The target is a copper(I)-binding protein from Acidimicrobiales.

Target sequence: MVALAAALVLAACGGDDADELVVEQPRIGATPIGADAALYFGVTSPLDDRLVGVDTDVAGVTSLHVTGSADGTMIEVDEFELPADTQVLFEPFGDHVMLEQVVRELEPGDEVEVTLRFAEHAPVQVSADVSQLYELAWEDS

Starting binder: PSPEEDAEFFEKIAKLIKMFLNSIKQLLRDGGELTDSMRKWLIKEIEDFYEHIKEQIEKYLKQ

Backbone model:
Amino acid sequence: MVALAAALVLAACGGDDADELVVEQPRIGATPIGADAALYFGVTSPLDDRLVGVDTDVAGVTSLHVTGSADGTMIEVDEFELPADTQVLFEPFGDHVMLEQVVRELEPGDEVEVTLRFAEHAPVQVSADVSQLYELAWEDS
Amino acid sequence: PSPEEDAEFFEKIAKLIKMFLNSIKQLLRDGGELTDSMRKWLIKEIEDFYEHIKEQIEKYLKQ
């Protein structure tokens, strides 16, 4: 019983990792039911890491895409590198996450819970705002 | 408005148009056939975007 309580305390203290890894401006473009939705955000990891997946209840399949700088070709990849202390952007015209064949229409003003999975850091859950298709640009702050 | 203010405004408009077109292109990249419901949804999105741009320009020109 003491060992079990100690393990729970350690799991709760693991929340410090979430405070160190920062996800900013998570947004999803408006999407009709059955279409692929694009997910955008910024992420800064305190340590070298990799984004290895995204989970959400609005899509059974998600995929990670790089956009070729020379021709704009989208290529699916297994992971994205996150260099330490470097803001990595998943933005329109760039790298992004696809939520494939959404099970409900996503309308501006909706919130979608997504979980980002990392190779090293514990998963991070964020609430992404569904936005107008013309309001998805990264906002500098 | 000054020439600098005009340039900033129309750059904003150009960014909105570019963003909207990118979003539409991405929705259509699967190469899949458009269903009737998706076609109707898309037409409404284009109409709503047109009205949004029109309103932005009208507000700016009435300053």

All structures and shifts in binding described here are computational predictions, with none measured in the laboratory.

The first step changes the binder's Leu27→Phe, and predicted binding is much weaker. In the starting design, which serves as the reference, this first-helix leucine rests against the target's Thr31. With phenylalanine, the model finds no reliable placement for the binder. The larger, stiffer ring may not fit beside that loop.

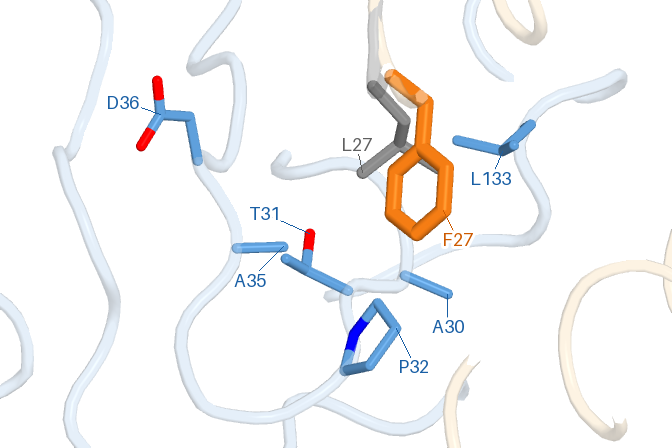
Leu27→Phe near the target's Thr31, Pro32 and Leu133, with the old side chain in gray, the new one in orange and target residues in blue. These views use one predicted model apiece and draw its polar contacts as dashes; a bond that most other predictions lack is treated as absent in the text.

Next come Lys18→Phe, Met38→Leu and Phe49→Tyr, which together weaken predicted binding sharply. The original side chains lie against the target's Phe93, Pro32 and Tyr134, respectively. The variant has no dependable bound position, so there are no new contacts to compare and no single change can be blamed.

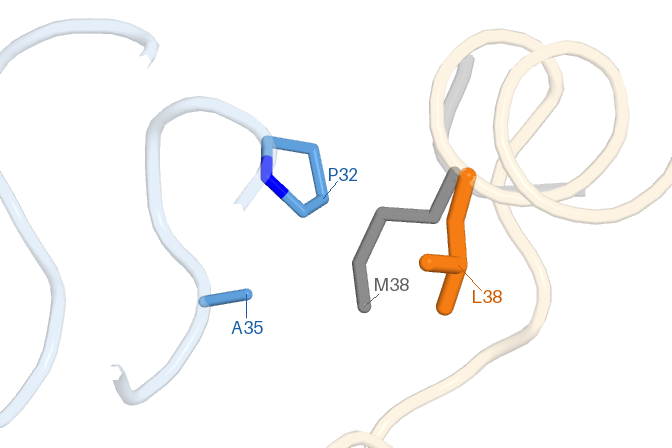
Met38→Leu beside the target's Pro32 and Ala35.

With Phe20→Pro, Leu27→Val and Trp41→Arg, predicted binding is again far weaker, and the placement is uncertain. In the reference, Phe20 contacts the target's Leu133 and Tyr134, while Trp41 covers its Ala30, Thr31 and Pro32 and hydrogen-bonds to its Glu105. Proline tends to break a helix, arginine lacks tryptophan's broad ring, and valine has less reach than leucine. Any of these could contribute.

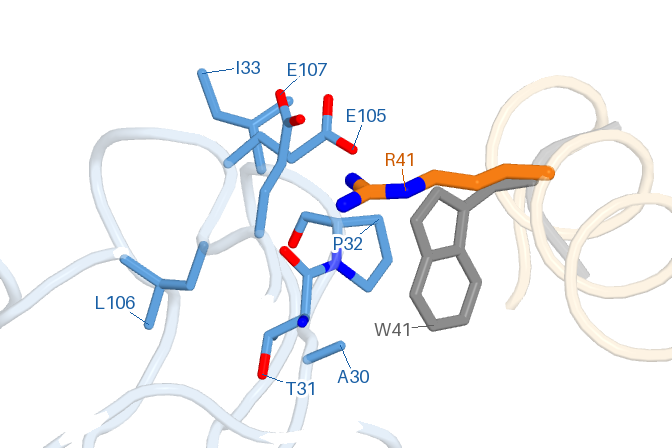
Trp41→Arg near the target's Ala30, Thr31, Pro32 and Glu105, with the variant laid onto the earlier design's pose.

Met19→Leu leaves predicted binding about the same. Methionine reaches from the first helix to the target's Pro92, Phe93, Tyr134, Leu136 and Ala137, and leucine keeps all of these but Leu136. A nonpolar side chain of similar size seems to serve this patch equally well. With no clear gain, the reference keeps methionine.

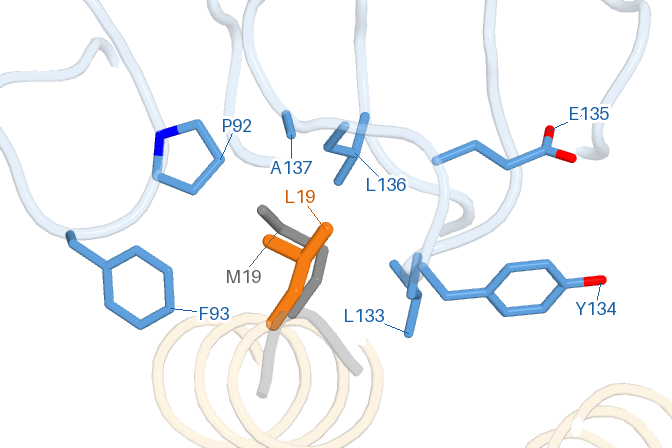
Met19→Leu among the target's Pro92, Phe93, Tyr134, Leu136 and Ala137.

The combination of Phe20→Leu, Leu27→Ala and Arg29→Met gives weaker predicted binding. None of the new side chains keeps a steady hold on the target, whereas Phe20 met its Leu133 and Tyr134, Leu27 its Thr31, and Arg29 its Met74. The binder shifts, bringing Lys12 and Ile13 onto the target's Trp138 and Lys15 onto its Phe93. These gains apparently fail to offset the losses, which include the hydrogen bond from binder Ser23 to the backbone of target Leu133.

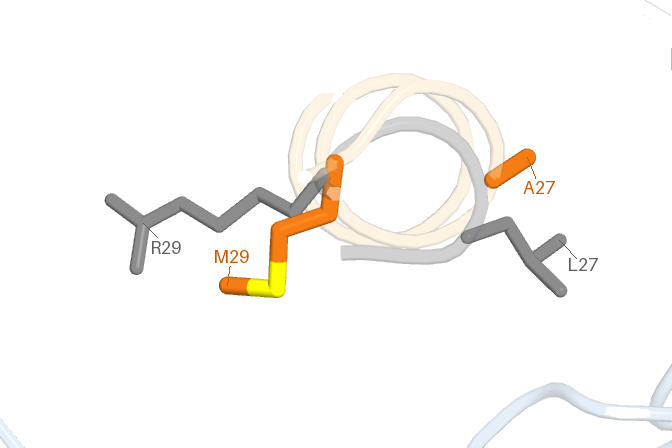
Leu27→Ala and Arg29→Met, with the old binder laid onto the new pose and no target residue close enough to be drawn.

Changing Ser23→Asn makes predicted binding much weaker. Serine, in the first helix, sits against the target's Leu133 and hydrogen-bonds to its backbone. Asparagine keeps both interactions and adds a hydrogen bond to target Tyr40, so the contacts alone do not explain the drop. Perhaps the site is too tight for a larger side chain. An extra hydrogen bond is no guarantee of improvement.

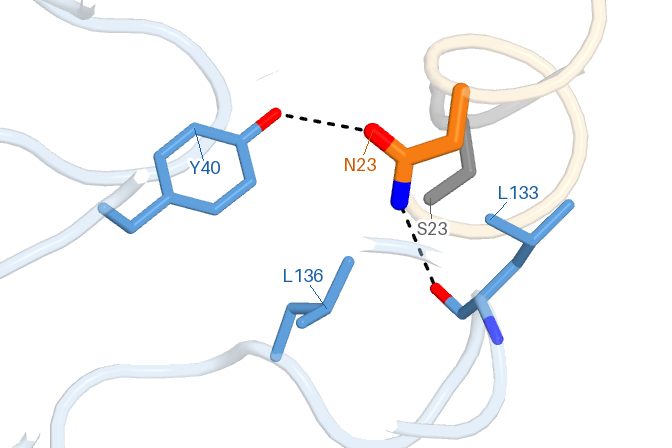
Ser23→Asn with the target's Tyr40, Leu133 and Leu136.

A step with Asn22→Asp, Met38→Gln and Phe49→Tyr also leaves predicted binding far weaker, with no trustworthy model of the complex. The original residues touch the target's Phe93, Pro32 and Tyr134, respectively, and each change adds charge or polarity at a largely nonpolar contact. That may be costly, since polar groups must give up water to be buried. Phe49→Tyr has now appeared in two much weaker predictions, but never alone.

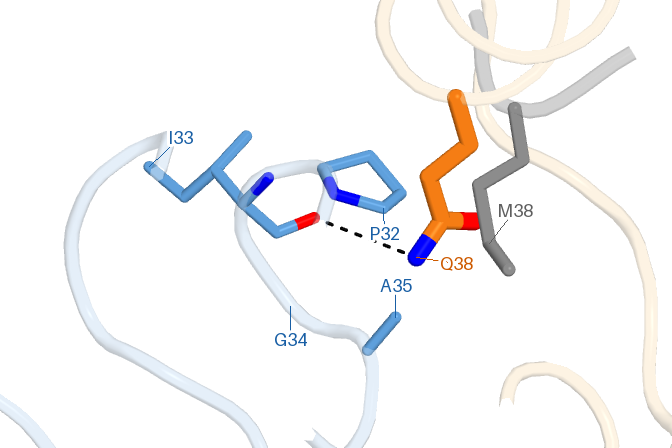
Met38→Gln beside the target's Pro32, Ile33, Gly34 and Ala35.

Asn22→His makes predicted binding stronger. Asparagine only leans on the target's Phe93. Histidine keeps that contact, extends to Pro92 and forms a hydrogen bond with the Phe93 backbone. Its ring offers both a flat packing surface and nitrogen atoms for hydrogen bonding, which plausibly suits a loop presenting nonpolar side chains next to exposed backbone. The His22 design becomes the reference.

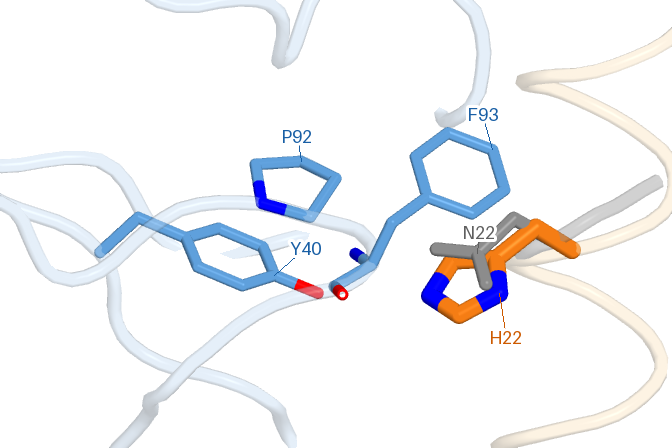
Asn22→His next to the target's Tyr40, Pro92 and Phe93.

Predicted binding is weaker after Phe49→Leu. Both side chains reach from the second helix to the target's Tyr134, but leucine is smaller and not aromatic, so it may pack less well against the tyrosine ring. Elsewhere, binder Trp41 gains contact with target Leu133 while binder Leu27 loses it, suggesting a small rearrangement. Phenylalanine stays.

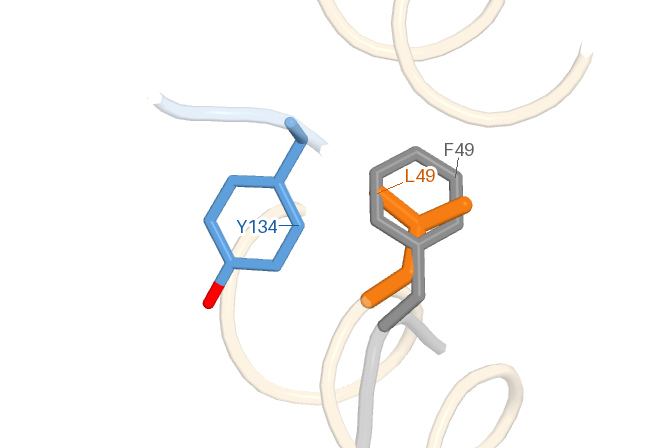
Phe49→Leu beside the target's Tyr134.

Together, Phe20→Ile, Gln26→Leu and Met38→Phe make little difference to predicted binding. Ile20 preserves the contacts with the target's Leu133 and Tyr134, so an aromatic ring does not appear essential there. Leu26 trades glutamine's hydrogen bonds to target Tyr40 and His96, and its contact with Met98, for packing against Met74. Phe38 keeps the target's Pro32 but loses its Ala35. Gains and losses may cancel, and the reference is unchanged.

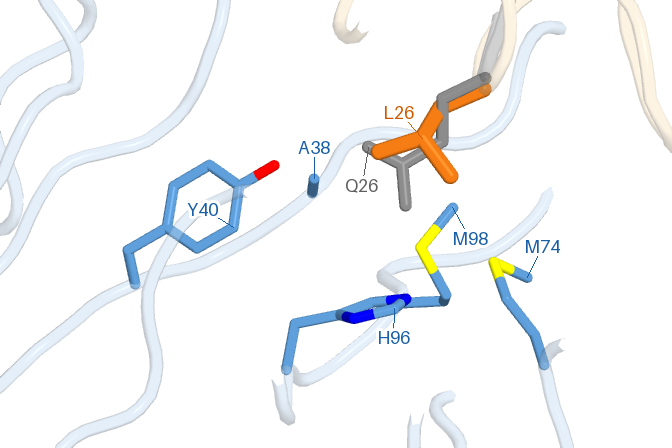
Gln26→Leu near the target's Tyr40, Met74, His96 and Met98.

When Met19→Phe, Gln26→Ile and Leu27→Ala are combined, predicted binding is much weaker. Phe19 loses methionine's contacts with the target's Tyr134 and Leu136. Ile26 touches target Met74 and Met98 but cannot make glutamine's hydrogen bonds. Ala27 gives up the target's Thr31 and Leu133, although its backbone now bonds to that of target Asp36. Binder Arg29 also gains a salt bridge to Asp36. The lost interactions probably outweigh the new ones, though the cost cannot be divided among the changes.

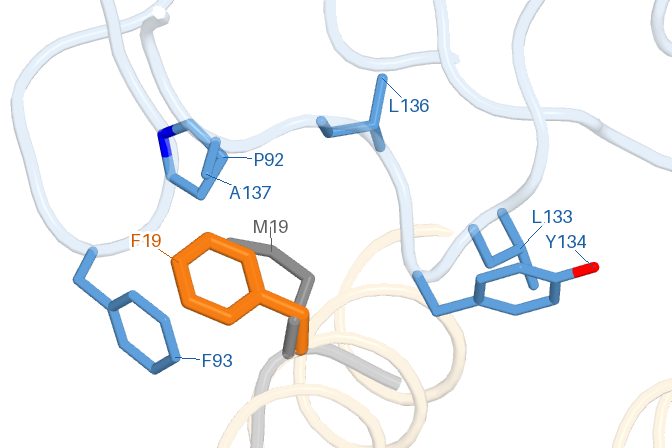
Met19→Phe among the target's Pro92, Phe93, Tyr134, Leu136 and Ala137.

Leu16→Gln, Gln26→Met and Asp30→Arg yield stronger predicted binding. Asp30, in the binder's loop, has no steady partner in the reference and lay close to the like-charged target Asp36 in the starting design. Arginine reverses that charge, forms salt bridges with the target's Asp36 and Glu100, and rests against its Gln101.

Met26 gives up glutamine's hydrogen bonds but spreads across the target's Met74, His96 and Met98, a surface that may suit a flexible nonpolar chain. Binder Arg29 gains a hydrogen bond to His96, while Gln16 only grazes the target's Tyr134, on which leucine packed. Better charge matching and broader packing are plausible reasons for the gain, but neither is tested alone. All three changes enter the reference.

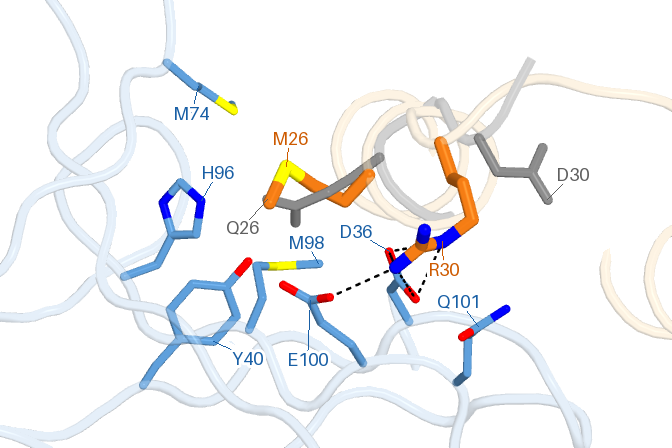
Gln26→Met and Asp30→Arg with the target's Asp36, Met74, His96, Met98, Glu100 and Gln101.

Ser23→Phe results in far weaker predicted binding. The ring touches the target's Tyr40, Pro92, Leu133 and Leu136, but serine's hydrogen bond to the Leu133 backbone is gone. Neighboring binder residues lose contacts too: Phe20 leaves target Tyr134, and His22 loses both Pro92 and its bond to the Phe93 backbone. The bulky ring appears to push the helix out of place, which agrees with the idea, raised by asparagine, that space here is limited.

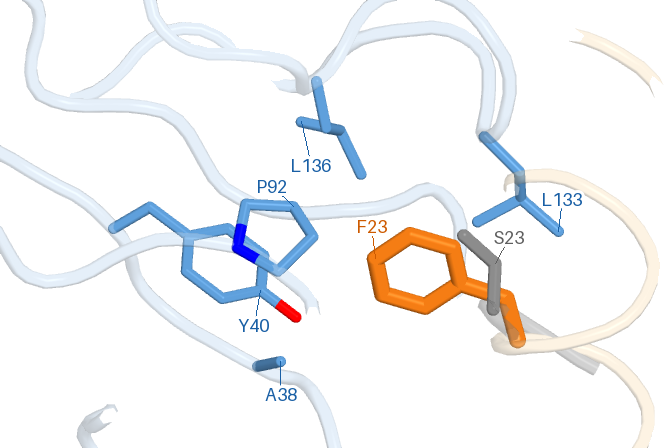
Ser23→Phe among the target's Tyr40, Pro92, Leu133 and Leu136.

Predicted binding holds about level with Glu45→Met. Glutamate, in the second helix, only brushes the target's Gln132 and Leu133, and methionine makes similarly faint contact with Leu133 alone. Binder Leu27 regains contact with Leu133, without evident benefit. Position 45 seems too peripheral for this change to matter, and glutamate remains.

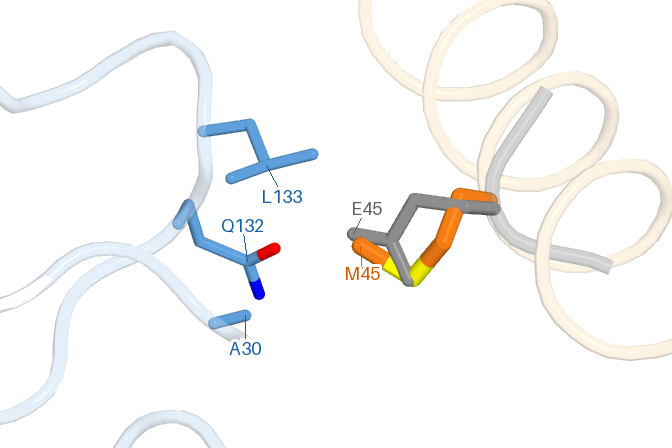
Glu45→Met near the target's Ala30, Gln132 and Leu133.

His22→Ile, Ser23→Trp and Arg29→Ala leave predicted binding much weaker, and the binder can no longer be placed with confidence. The new side chains cannot make the hydrogen bonds from His22 to the backbone of target Phe93, or from Arg29 to target His65 and His96. Tryptophan also puts a very large ring where serine bonded to the target's Leu133 backbone. Crowding would fit the other results at position 23, though all three changes may contribute.

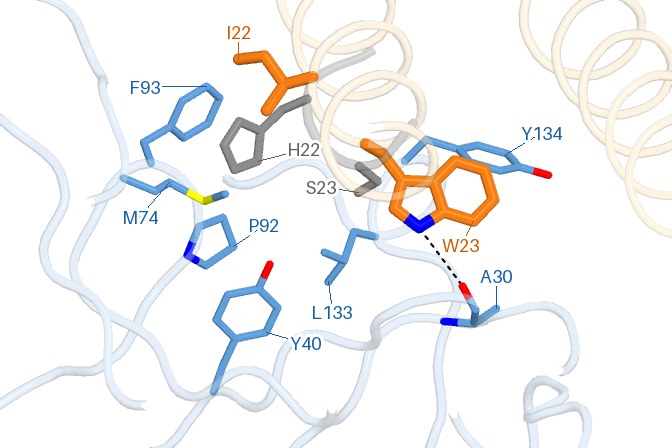
Ser23→Trp and His22→Ile near the target's Tyr40, Pro92, Phe93 and Leu133.

Gln16→Glu has no clear effect on predicted binding. Glutamate settles against the target's Tyr134, which glutamine only skims, while binder Phe20 loses its contact with the same tyrosine. This first-helix position appears to tolerate either a neutral or an acidic polar side chain. The reference keeps glutamine.

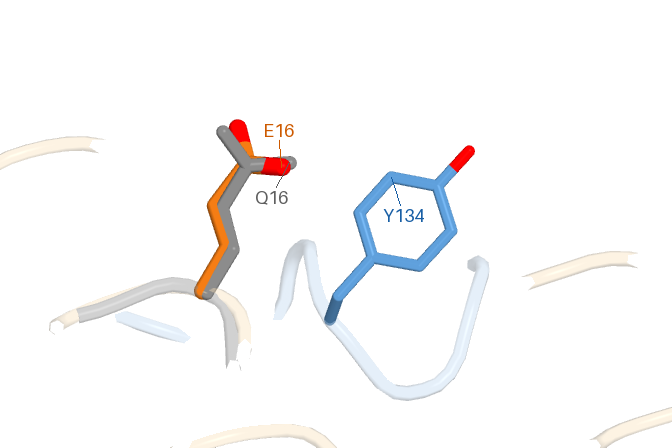
Gln16→Glu beside the target's Tyr134.

The best design overall carries Leu16→Gln, Asn22→His, Gln26→Met and Asp30→Arg. Its interface is modelled with confidence, and its predicted binding is much stronger than that of the starting design.

Final binder: PSPEEDAEFFEKIAKQIKMFLHSIKMLLRRGGELTDSMRKWLIKEIEDFYEHIKEQIEKYLKQ

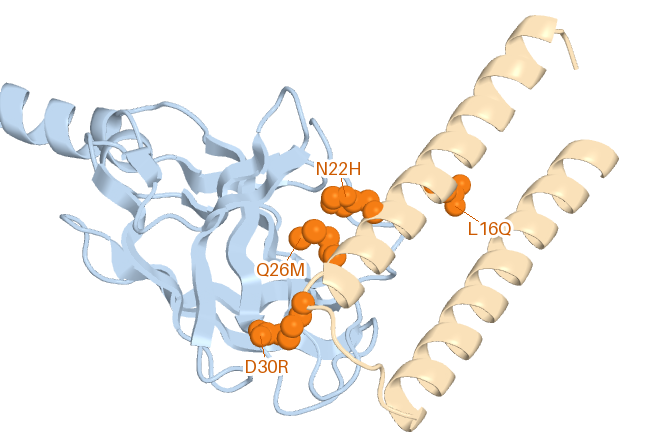
The final complex, with the target in pale blue, the binder in pale orange and the side chains that differ from the start as orange spheres.

For this target, the predictions favor a first helix that fits closely against the loops holding Pro92, Phe93, Leu133 and Tyr134. They favor methionine or leucine at binder position 19, histidine at 22 for packing and backbone hydrogen bonding, and a small serine at 23. Position 20 appears to need a nonpolar side chain that stays in contact, such as phenylalanine or isoleucine, and leucine is the best supported choice at 27.

Further along, the favored combination places Met26 on the target's Met74, His96 and Met98, Arg29 by its His65 and His96, and Arg30 against its acidic Asp36 and Glu100. On the second helix, the best design keeps Trp41 over the target's Ala30 to Pro32, and Phe49 and His52 against its Tyr134. Binder positions 16 and 45 look more forgiving.

The predictions argue most clearly against enlarging Ser23, putting phenylalanine at 27 or reducing Phe49 to leucine. Evidence from combined changes also cautions against proline in the first helix, alanine at 27 and added polarity at the nonpolar contacts.